The target is a cyclic-phosphate processing Receiver domain-containing protein, with this sequence: MKVFLDDERATPEGWVRTYWPEEVIALLENGQVTELSLDHDLGDDAHGTGYTVLLWLEEQVATRGFVPPLLKVHSANSSARVKMEAAIASIARLAGRMG

The starting design is a 94-residue minibinder: SNLRRAERRAQTKFDIMVAQALLKAILGRRERYKLWIVRKFRERAEAAADGEGETAARTAAEVVSNKKPLRKIKRYIRETRAEIRRLRRRLRRQ

This is the structural model for those sequences.
Amino acid sequence: MKVFLDDERATPEGWVRTYWPEEVIALLENGQVTELSLDHDLGDDAHGTGYTVLLWLEEQVATRGFVPPLLKVHSANSSARVKMEAAIASIARLAGRMG
Amino acid sequence: SNLRRAERRAQTKFDIMVAQALLKAILGRRERYKLWIVRKFRERAEAAADGEGETAARTAAEVVSNKKPLRKIKRYIRETRAEIRRLRRRLRRQ
């Protein structure tokens, strides 16, 4: 399934809508996620952002050999986008070492 | 055809599984939010006992400002439960 994390934008056709990091993580652990597109700002930064998901993924790839989905960022927040893209690059490097 | 019916049933079962996983995650977030509120009430009481009135007032304001997120979570729990009921009804008809 293709998973979309955003609290405001309309969900693309054929994608599963999520609002919070916990939902995305639950679906990732199910093992059925092929593609994941992330906003950063979810309207409750004190209790997690899209970056929270990437940090969790990075840890799972590094410690368990978790196979990450195709990762995209759709956030308009330019500074958040920079750090999220860096995390995606790190996940890709870790996944390549584990393969 | 029997093949198309089997495909519709398989899709409905998958949609139920997804909704159940989301519901479990949303329920977990509600419980963490409730625990956060309890910790903030304890923090406020401790600050007041220590004579730190400004800290106690700030902590109370934090709790008030976070009631909207909890209401949103409760709404989505109701909506997700309703969706599971609709999907289960659909599955019975297929």
């Amino acid at each position: 399934m293709k998973v979309f994390l955003d609290d405001e934008r309309a969900t693309p056709e054929g994608w599963v809508r999520t609002y919070w990091p916990e939902e995305v993580i639950a679906l990732l652990e199910n093992g059925q996620v092929t593609e994941l597109s992330l906003d950063h700002d979810l309207g409750d930064d004190a209790h997690g952002t899209g970056y929270t998901v990437l940090l969790w993924l990075e840890e799972q790839v590094a410690t368990r050999g978790f196979v990450p989905p195709l990762l995209k960022v759709h956030s308009a927040n330019s500074s958040a986008r920079v750090k999220m893209e860096a995390a995606i690059a790190s996940i890709a490097r870790l996944a390549g070492r584990m393969g | 055809s029997n093949l198309r019916r089997a495909e519709r049933r398989a899709q409905t079962k998958f949609d139920i599984m997804v909704a159940q996983a989301l519901l479990k995650a949303i329920l977990g977030r509600r419980e963490r939010y409730k625990l956060w509120i309890v910790r903030k009430f304890r923090e406020r009481a401790e600050a007041a006992a220590d004579g730190e009135g400004e800290t106690a007032a700030r902590t109370a304001a934090e709790v008030v400002s976070n009631k909207k997120p909890l209401r949103k979570i409760k709404r989505y729990i109701r909506e997700t439960r309703a969706e599971i009921r609709r999907l289960r009804r659909r599955l019975r008809r297929q």

The site on the target centres on two aromatic loop residues, Y19 and W20. A helix follows, bearing the acidic E22 and E23, then A26, L27 and N30, while other loops supply D7, D44 and H47. The binder faces this surface with two helices.

Every structure and every effect on binding here comes from computation, not experiment. Each step makes substitutions in the incumbent, the best design so far, and is ranked against it.

Q: After I73G, does the binder attach to the target better than before?

A: No, it is predicted to attach far less well. In the binder's second helix, I73 rests against the target's W20. Glycine has no side chain to cover that ring and tends to loosen helices, so either effect could be responsible. The variant cannot be placed reliably on the target.

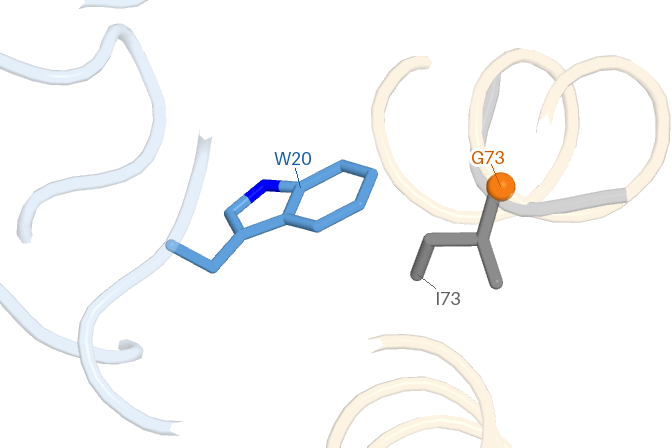
I73G is laid onto the earlier design's pose beside target W20, with the old side chain in gray, the new residue in orange and the target in blue. In every panel, a dashed line is a polar contact in that particular model; some don't hold up in repeat predictions, and the text doesn't count them.

Q: Does the R32A/Y33F variant hold onto the target as well as the incumbent?

A: No, its modelled hold is far weaker. In the binder's first helix, R32 forms a salt bridge with target E22, while Y33 hydrogen-bonds to target D44 and leans on H47. The substitutions remove a charge and a hydroxyl together, so neither can take the blame alone, and no dependable binding geometry emerges.

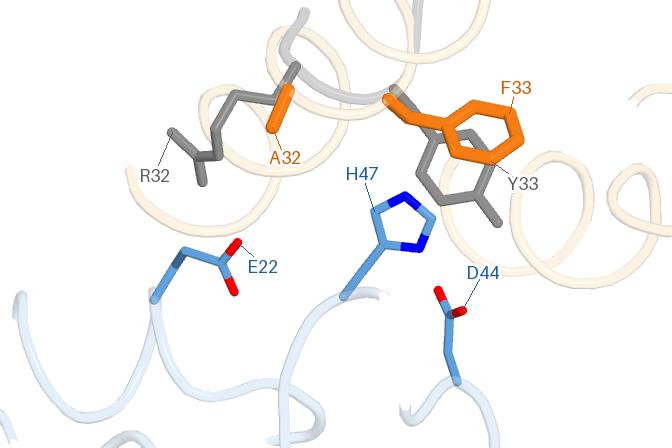
R32A/Y33F is overlaid on the earlier design's pose, with target E22, D44 and H47.

Q: Should A25T/Y33R bind worse than the incumbent?

A: Yes, far worse by prediction. The binder's small A25 sits against target E22 and E23, where a branched threonine may fit awkwardly. Arginine meanwhile replaces the tyrosine that meets target D44 and H47. With the variant's placement uncertain, the two effects cannot be separated.

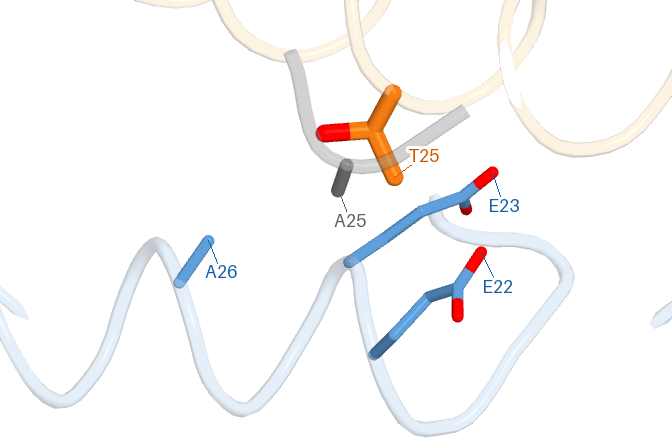
A25T is shown with target E22, E23 and A26.

Q: Does the binder bind better with R32L?

A: No, computed binding is far worse, and the binder finds no convincing position. Leucine cannot reproduce the salt bridge from binder R32 to target E22. Because this substitution comes alone, it suggests that the starting design depends on that charge pair.

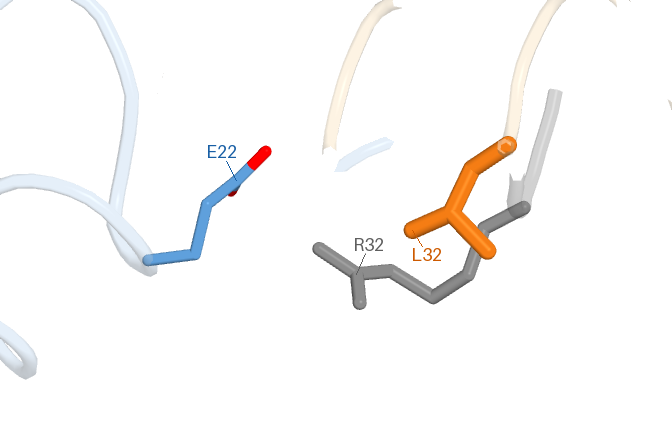
R32L is shown beside target E22.

Q: After R29Y/Y76D, is the attachment any better?

A: No, it is expected to be far poorer. Binder R29 lies against target W20, pairs with E22 and D44, and hydrogen-bonds to the backbone of H47. Binder Y76 covers target Y19 and W20. Removing a positive charge and adding a negative one plausibly suits this acidic site badly, though the new contacts are too uncertain to read.

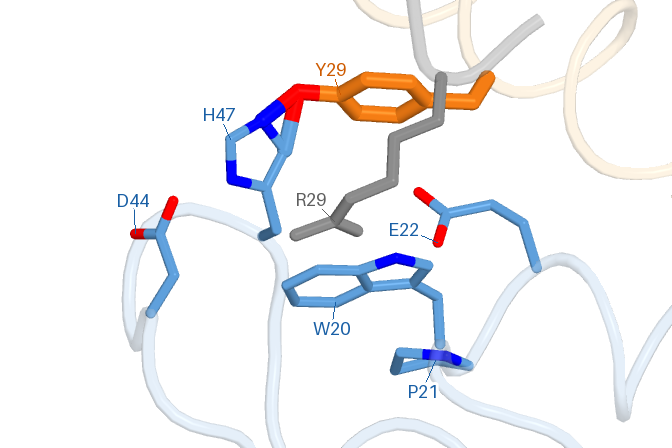
R29Y is shown among target W20, P21, E22, D44 and H47.

Q: Does the I26R variant hold on as well as before?

A: Yes, and it is predicted to hold better, so it becomes the incumbent. Binder I26 touches target W20 and E23, setting a hydrocarbon beside a carboxylate. Arginine lies along target Y19 and E23 and forms a salt bridge with the latter. That pairing seems to outweigh the losses elsewhere: binder A25 and R32 stop pressing against target E22, and binder Y33 loses its hydrogen bond to target D44.

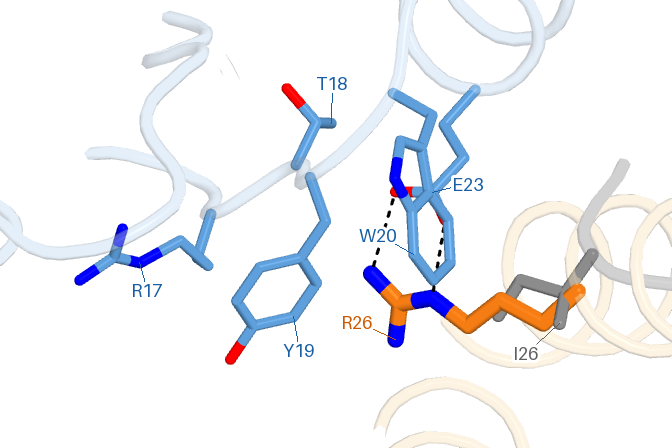
I26R is shown with target R17, T18, Y19, W20 and E23.

Q: Should we expect Y76V to bind worse than the incumbent?

A: No, it is modelled to bind better, and it is carried forward with I26R. In the incumbent, binder Y76 contacts only target Y19, whereas valine meets both Y19 and W20. Binder K72 also gains contact with target Y19 and a hydrogen bond to the backbone of D7, and binder Y33 regains its bond to target D44. A compact nonpolar side chain may let the second helix settle closer.

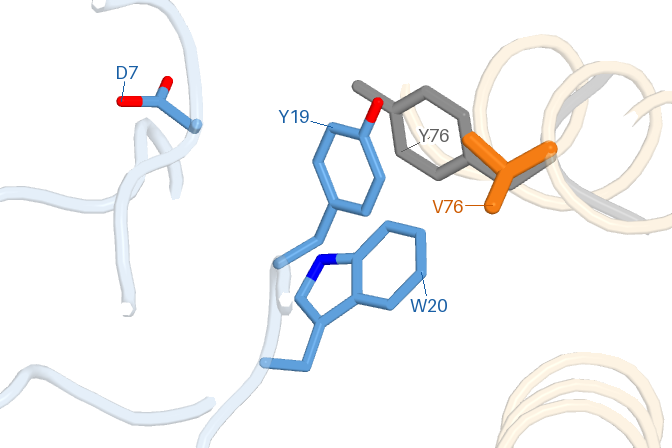
Y76V is shown with target D7, Y19 and W20.

Q: Is binding better with V76R?

A: No, the prediction is far worse. Arginine still lies against target Y19 and W20, but binder K72 loses its contacts with target Y19 and the D7 backbone. A long, charged side chain here probably disturbs its neighbour, so an acidic target does not welcome arginine everywhere.

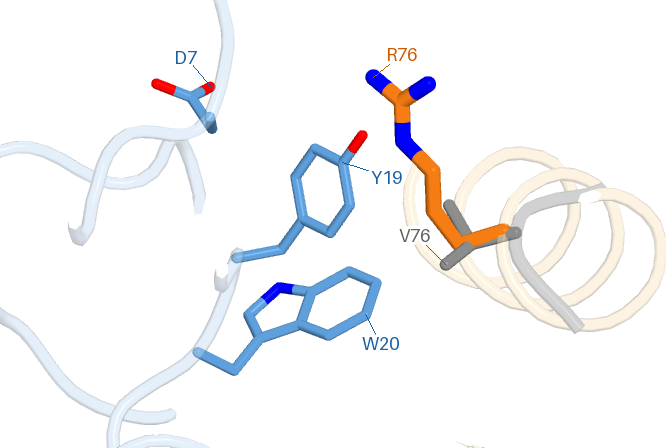
V76R is shown with target D7, Y19 and W20.

Q: After R26E/R29E, does the binder attach more firmly?

A: No, its computed attachment is far weaker. The binder's salt bridges from R26 to target E23 and from R29 to target E22 both give way to close approaches between negative charges. Binder R32 also loses its bridge to target E22, and binder Y33 its hydrogen bond to target D44. Repulsion is the likely cause, although each substitution's share is unknown.

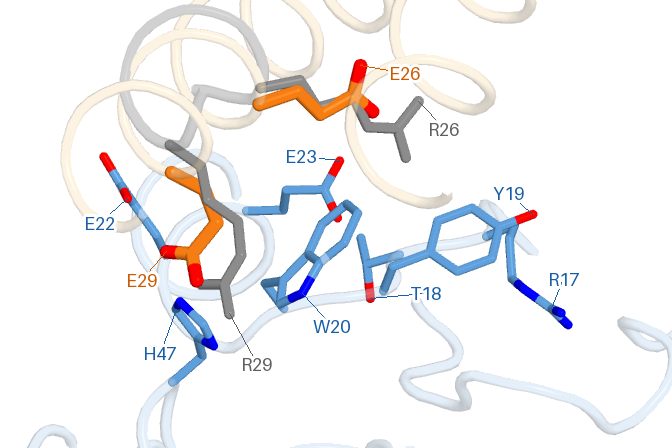
R26E/R29E is shown with target residues including W20, E22, E23 and H47.

Q: Does Y33H hold onto the target as well as the incumbent does?

A: Yes, about as well by prediction, and the incumbent stays. Binder Y33 hydrogen-bonds to target D44 and H47, while the shorter histidine only grazes them. Binder R29 gains a salt bridge to target D44, which may make up the difference.

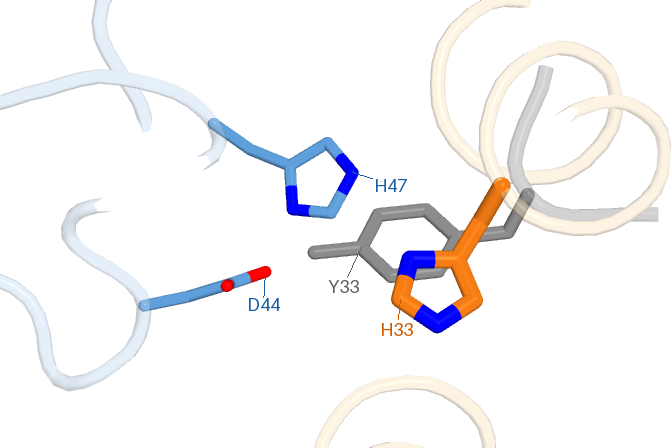
Y33H is shown beside target D44 and H47.

Q: Should the W36F variant bind worse?

A: No, it is expected to bind about the same, and it is not adopted. In this incumbent, binder W36 only brushes target H47, and phenylalanine does likewise. There appears to be little contact for a smaller ring to lose.

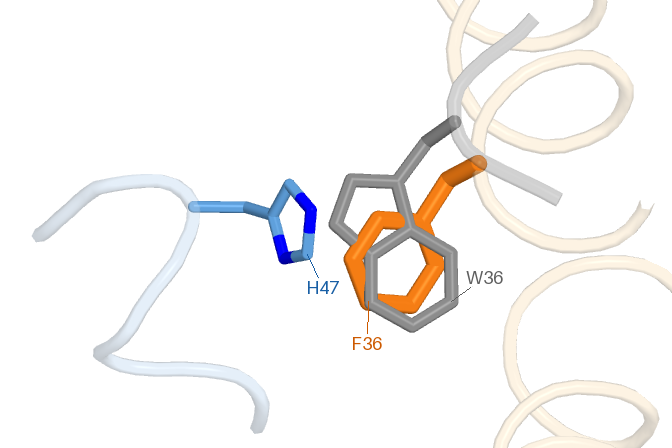
W36F is shown beside target H47.

Q: Does the binder do better with V76L?

A: No, modelled binding is worse. Leucine keeps the contacts with target Y19 and W20, but the hydrogen bond from binder K72 to the target's D7 backbone disappears. That bond is also absent with tyrosine or arginine at binder position 76, which suggests that size matters even among hydrophobic side chains.

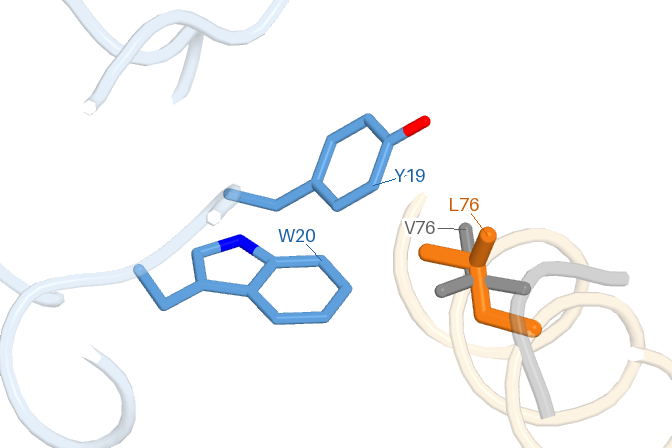
V76L is shown against target Y19 and W20.

Q: After L22N/R29V, does the binder attach better?

A: No, it is predicted to attach far less well, with no trustworthy arrangement on the target. Binder L22 nestles against target E23 and L27, and asparagine offers less nonpolar surface for that job. Valine cannot supply the salt bridge from binder R29 to target E22. Either loss, or both, could matter.

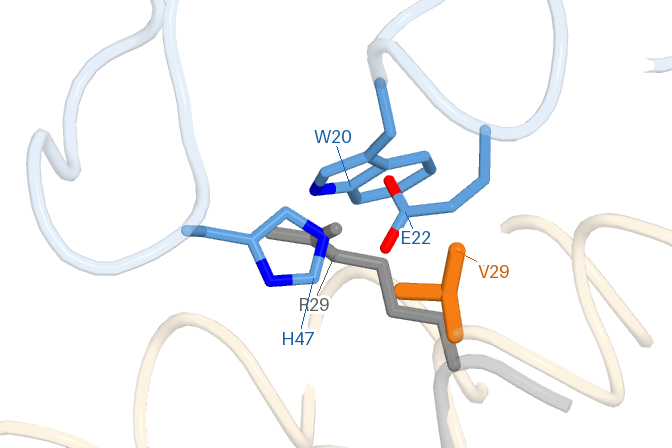
R29V is shown with target W20, E22 and H47.

Q: Does R29M/Y33I hold on as well as before?

A: No, its computed hold is weaker. Methionine lies along target W20, E22 and H47, and isoleucine keeps contact with H47. Gone are the salt bridge from binder R29 to target E22 and the hydrogen bonds from binder Y33 to target D44 and H47. Nonpolar contact seems to replace only part of what this pair provides.

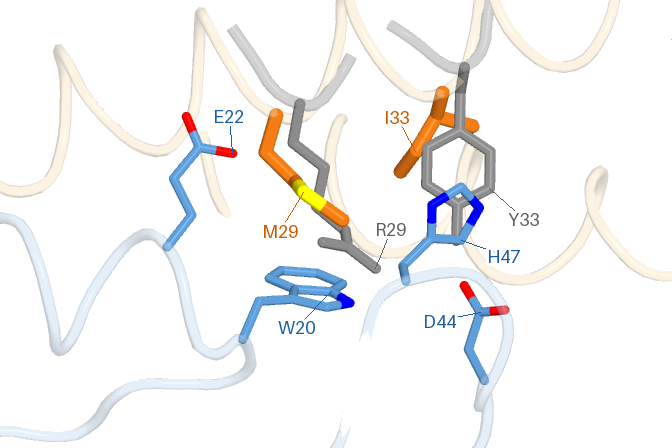
R29M/Y33I is shown with target W20, E22, D44 and H47.

Q: Should A21I/P69T bind worse than the incumbent?

A: No, it is predicted to bind better, and both substitutions are kept. Binder A21 hardly reaches target L27 and N30, while isoleucine fits against both and against target A26. At binder position 69, proline and threonine alike only skim target D44. The new packing is the visible change, but removing a proline may also steady the second helix, and neither substitution is tested alone.

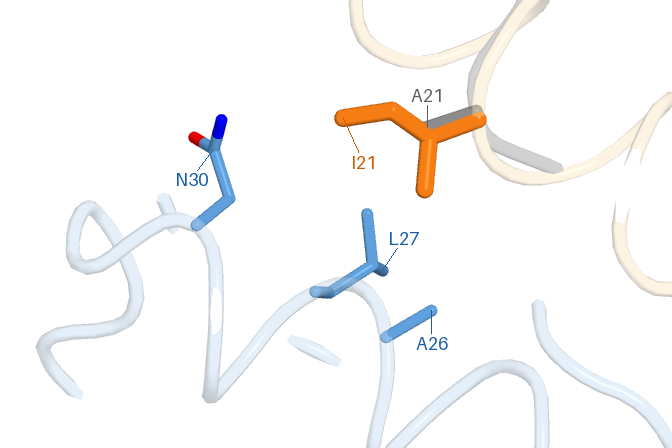
A21I is shown with target A26, L27 and N30.

Q: Is binding better with D50A?

A: No, it is computed to be about the same, so the incumbent stands. Neither aspartate nor alanine at binder position 50 makes lasting contact with the target. A salt bridge appears between binder R29 and target D44, without an evident benefit.

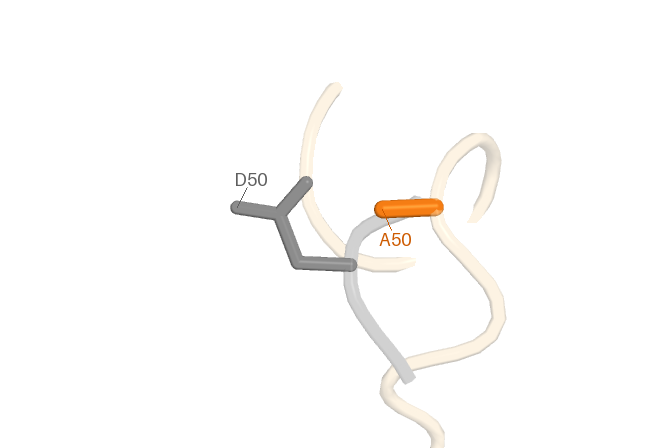
D50A is shown with no target residue near enough to draw.

Q: After A25I/R29P, does the binder attach better than before?

A: No, the modelled attachment is far weaker. Isoleucine extends the contact at binder position 25 from target E23 to E22 and A26 as well. Proline, however, touches only target H47, giving up arginine's contact with W20, its salt bridge to E22 and its bond to the H47 backbone. Binder I21, R26 and R32 also lose contacts, as might happen if proline distorts the first helix, though crowding by isoleucine cannot be excluded.

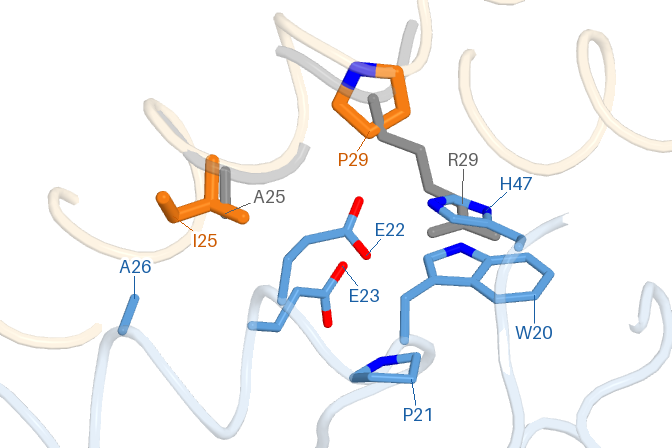
A25I/R29P is shown with target W20, P21, E22, E23, A26 and H47.

The best design overall carries A21I/I26R/P69T/Y76V. Its interface is confidently modelled, and it is predicted to bind far better than the start.

Its sequence is: SNLRRAERRAQTKFDIMVAQILLKARLGRRERYKLWIVRKFRERAEAAADGEGETAARTAAEVVSNKKTLRKIKRVIRETRAEIRRLRRRLRRQ

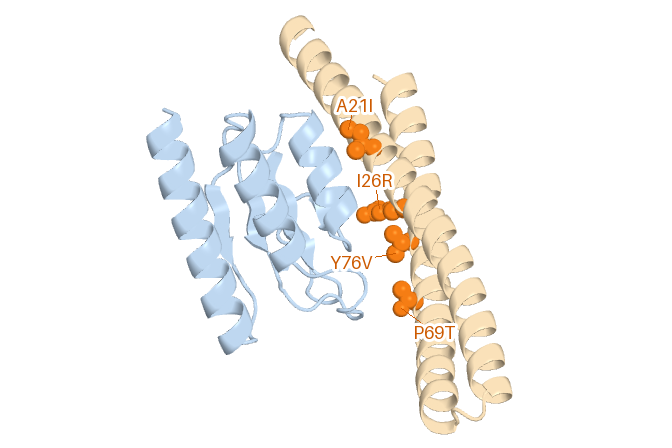
The whole final complex shows the target in pale blue and the binder in pale orange, with orange spheres for the side chains that differ from the start.

What, then, does this target want from a binder? The predictions favor arginines along the first helix facing the target's glutamates: binder R26 with target E23, and binder R29 and R32 with target E22. Beside them, the favored design sets nonpolar I21 and L22 and a small A25 against the target's helix. Binder F14 and V18 cover target M1, though neither is varied. Near target H47 there is some latitude, since histidine at binder position 33 or phenylalanine at 36 is expected to serve about as well as the original ring.

On the second helix, the predictions favor hydrophobic cover for target Y19 and W20, with isoleucine at binder position 73 and a compact valine at 76, which appears to leave binder K72 free to reach target D7. They disfavor glycine at 73, longer side chains at 76, acids facing the target's glutamates, and variants that give up the interface arginines.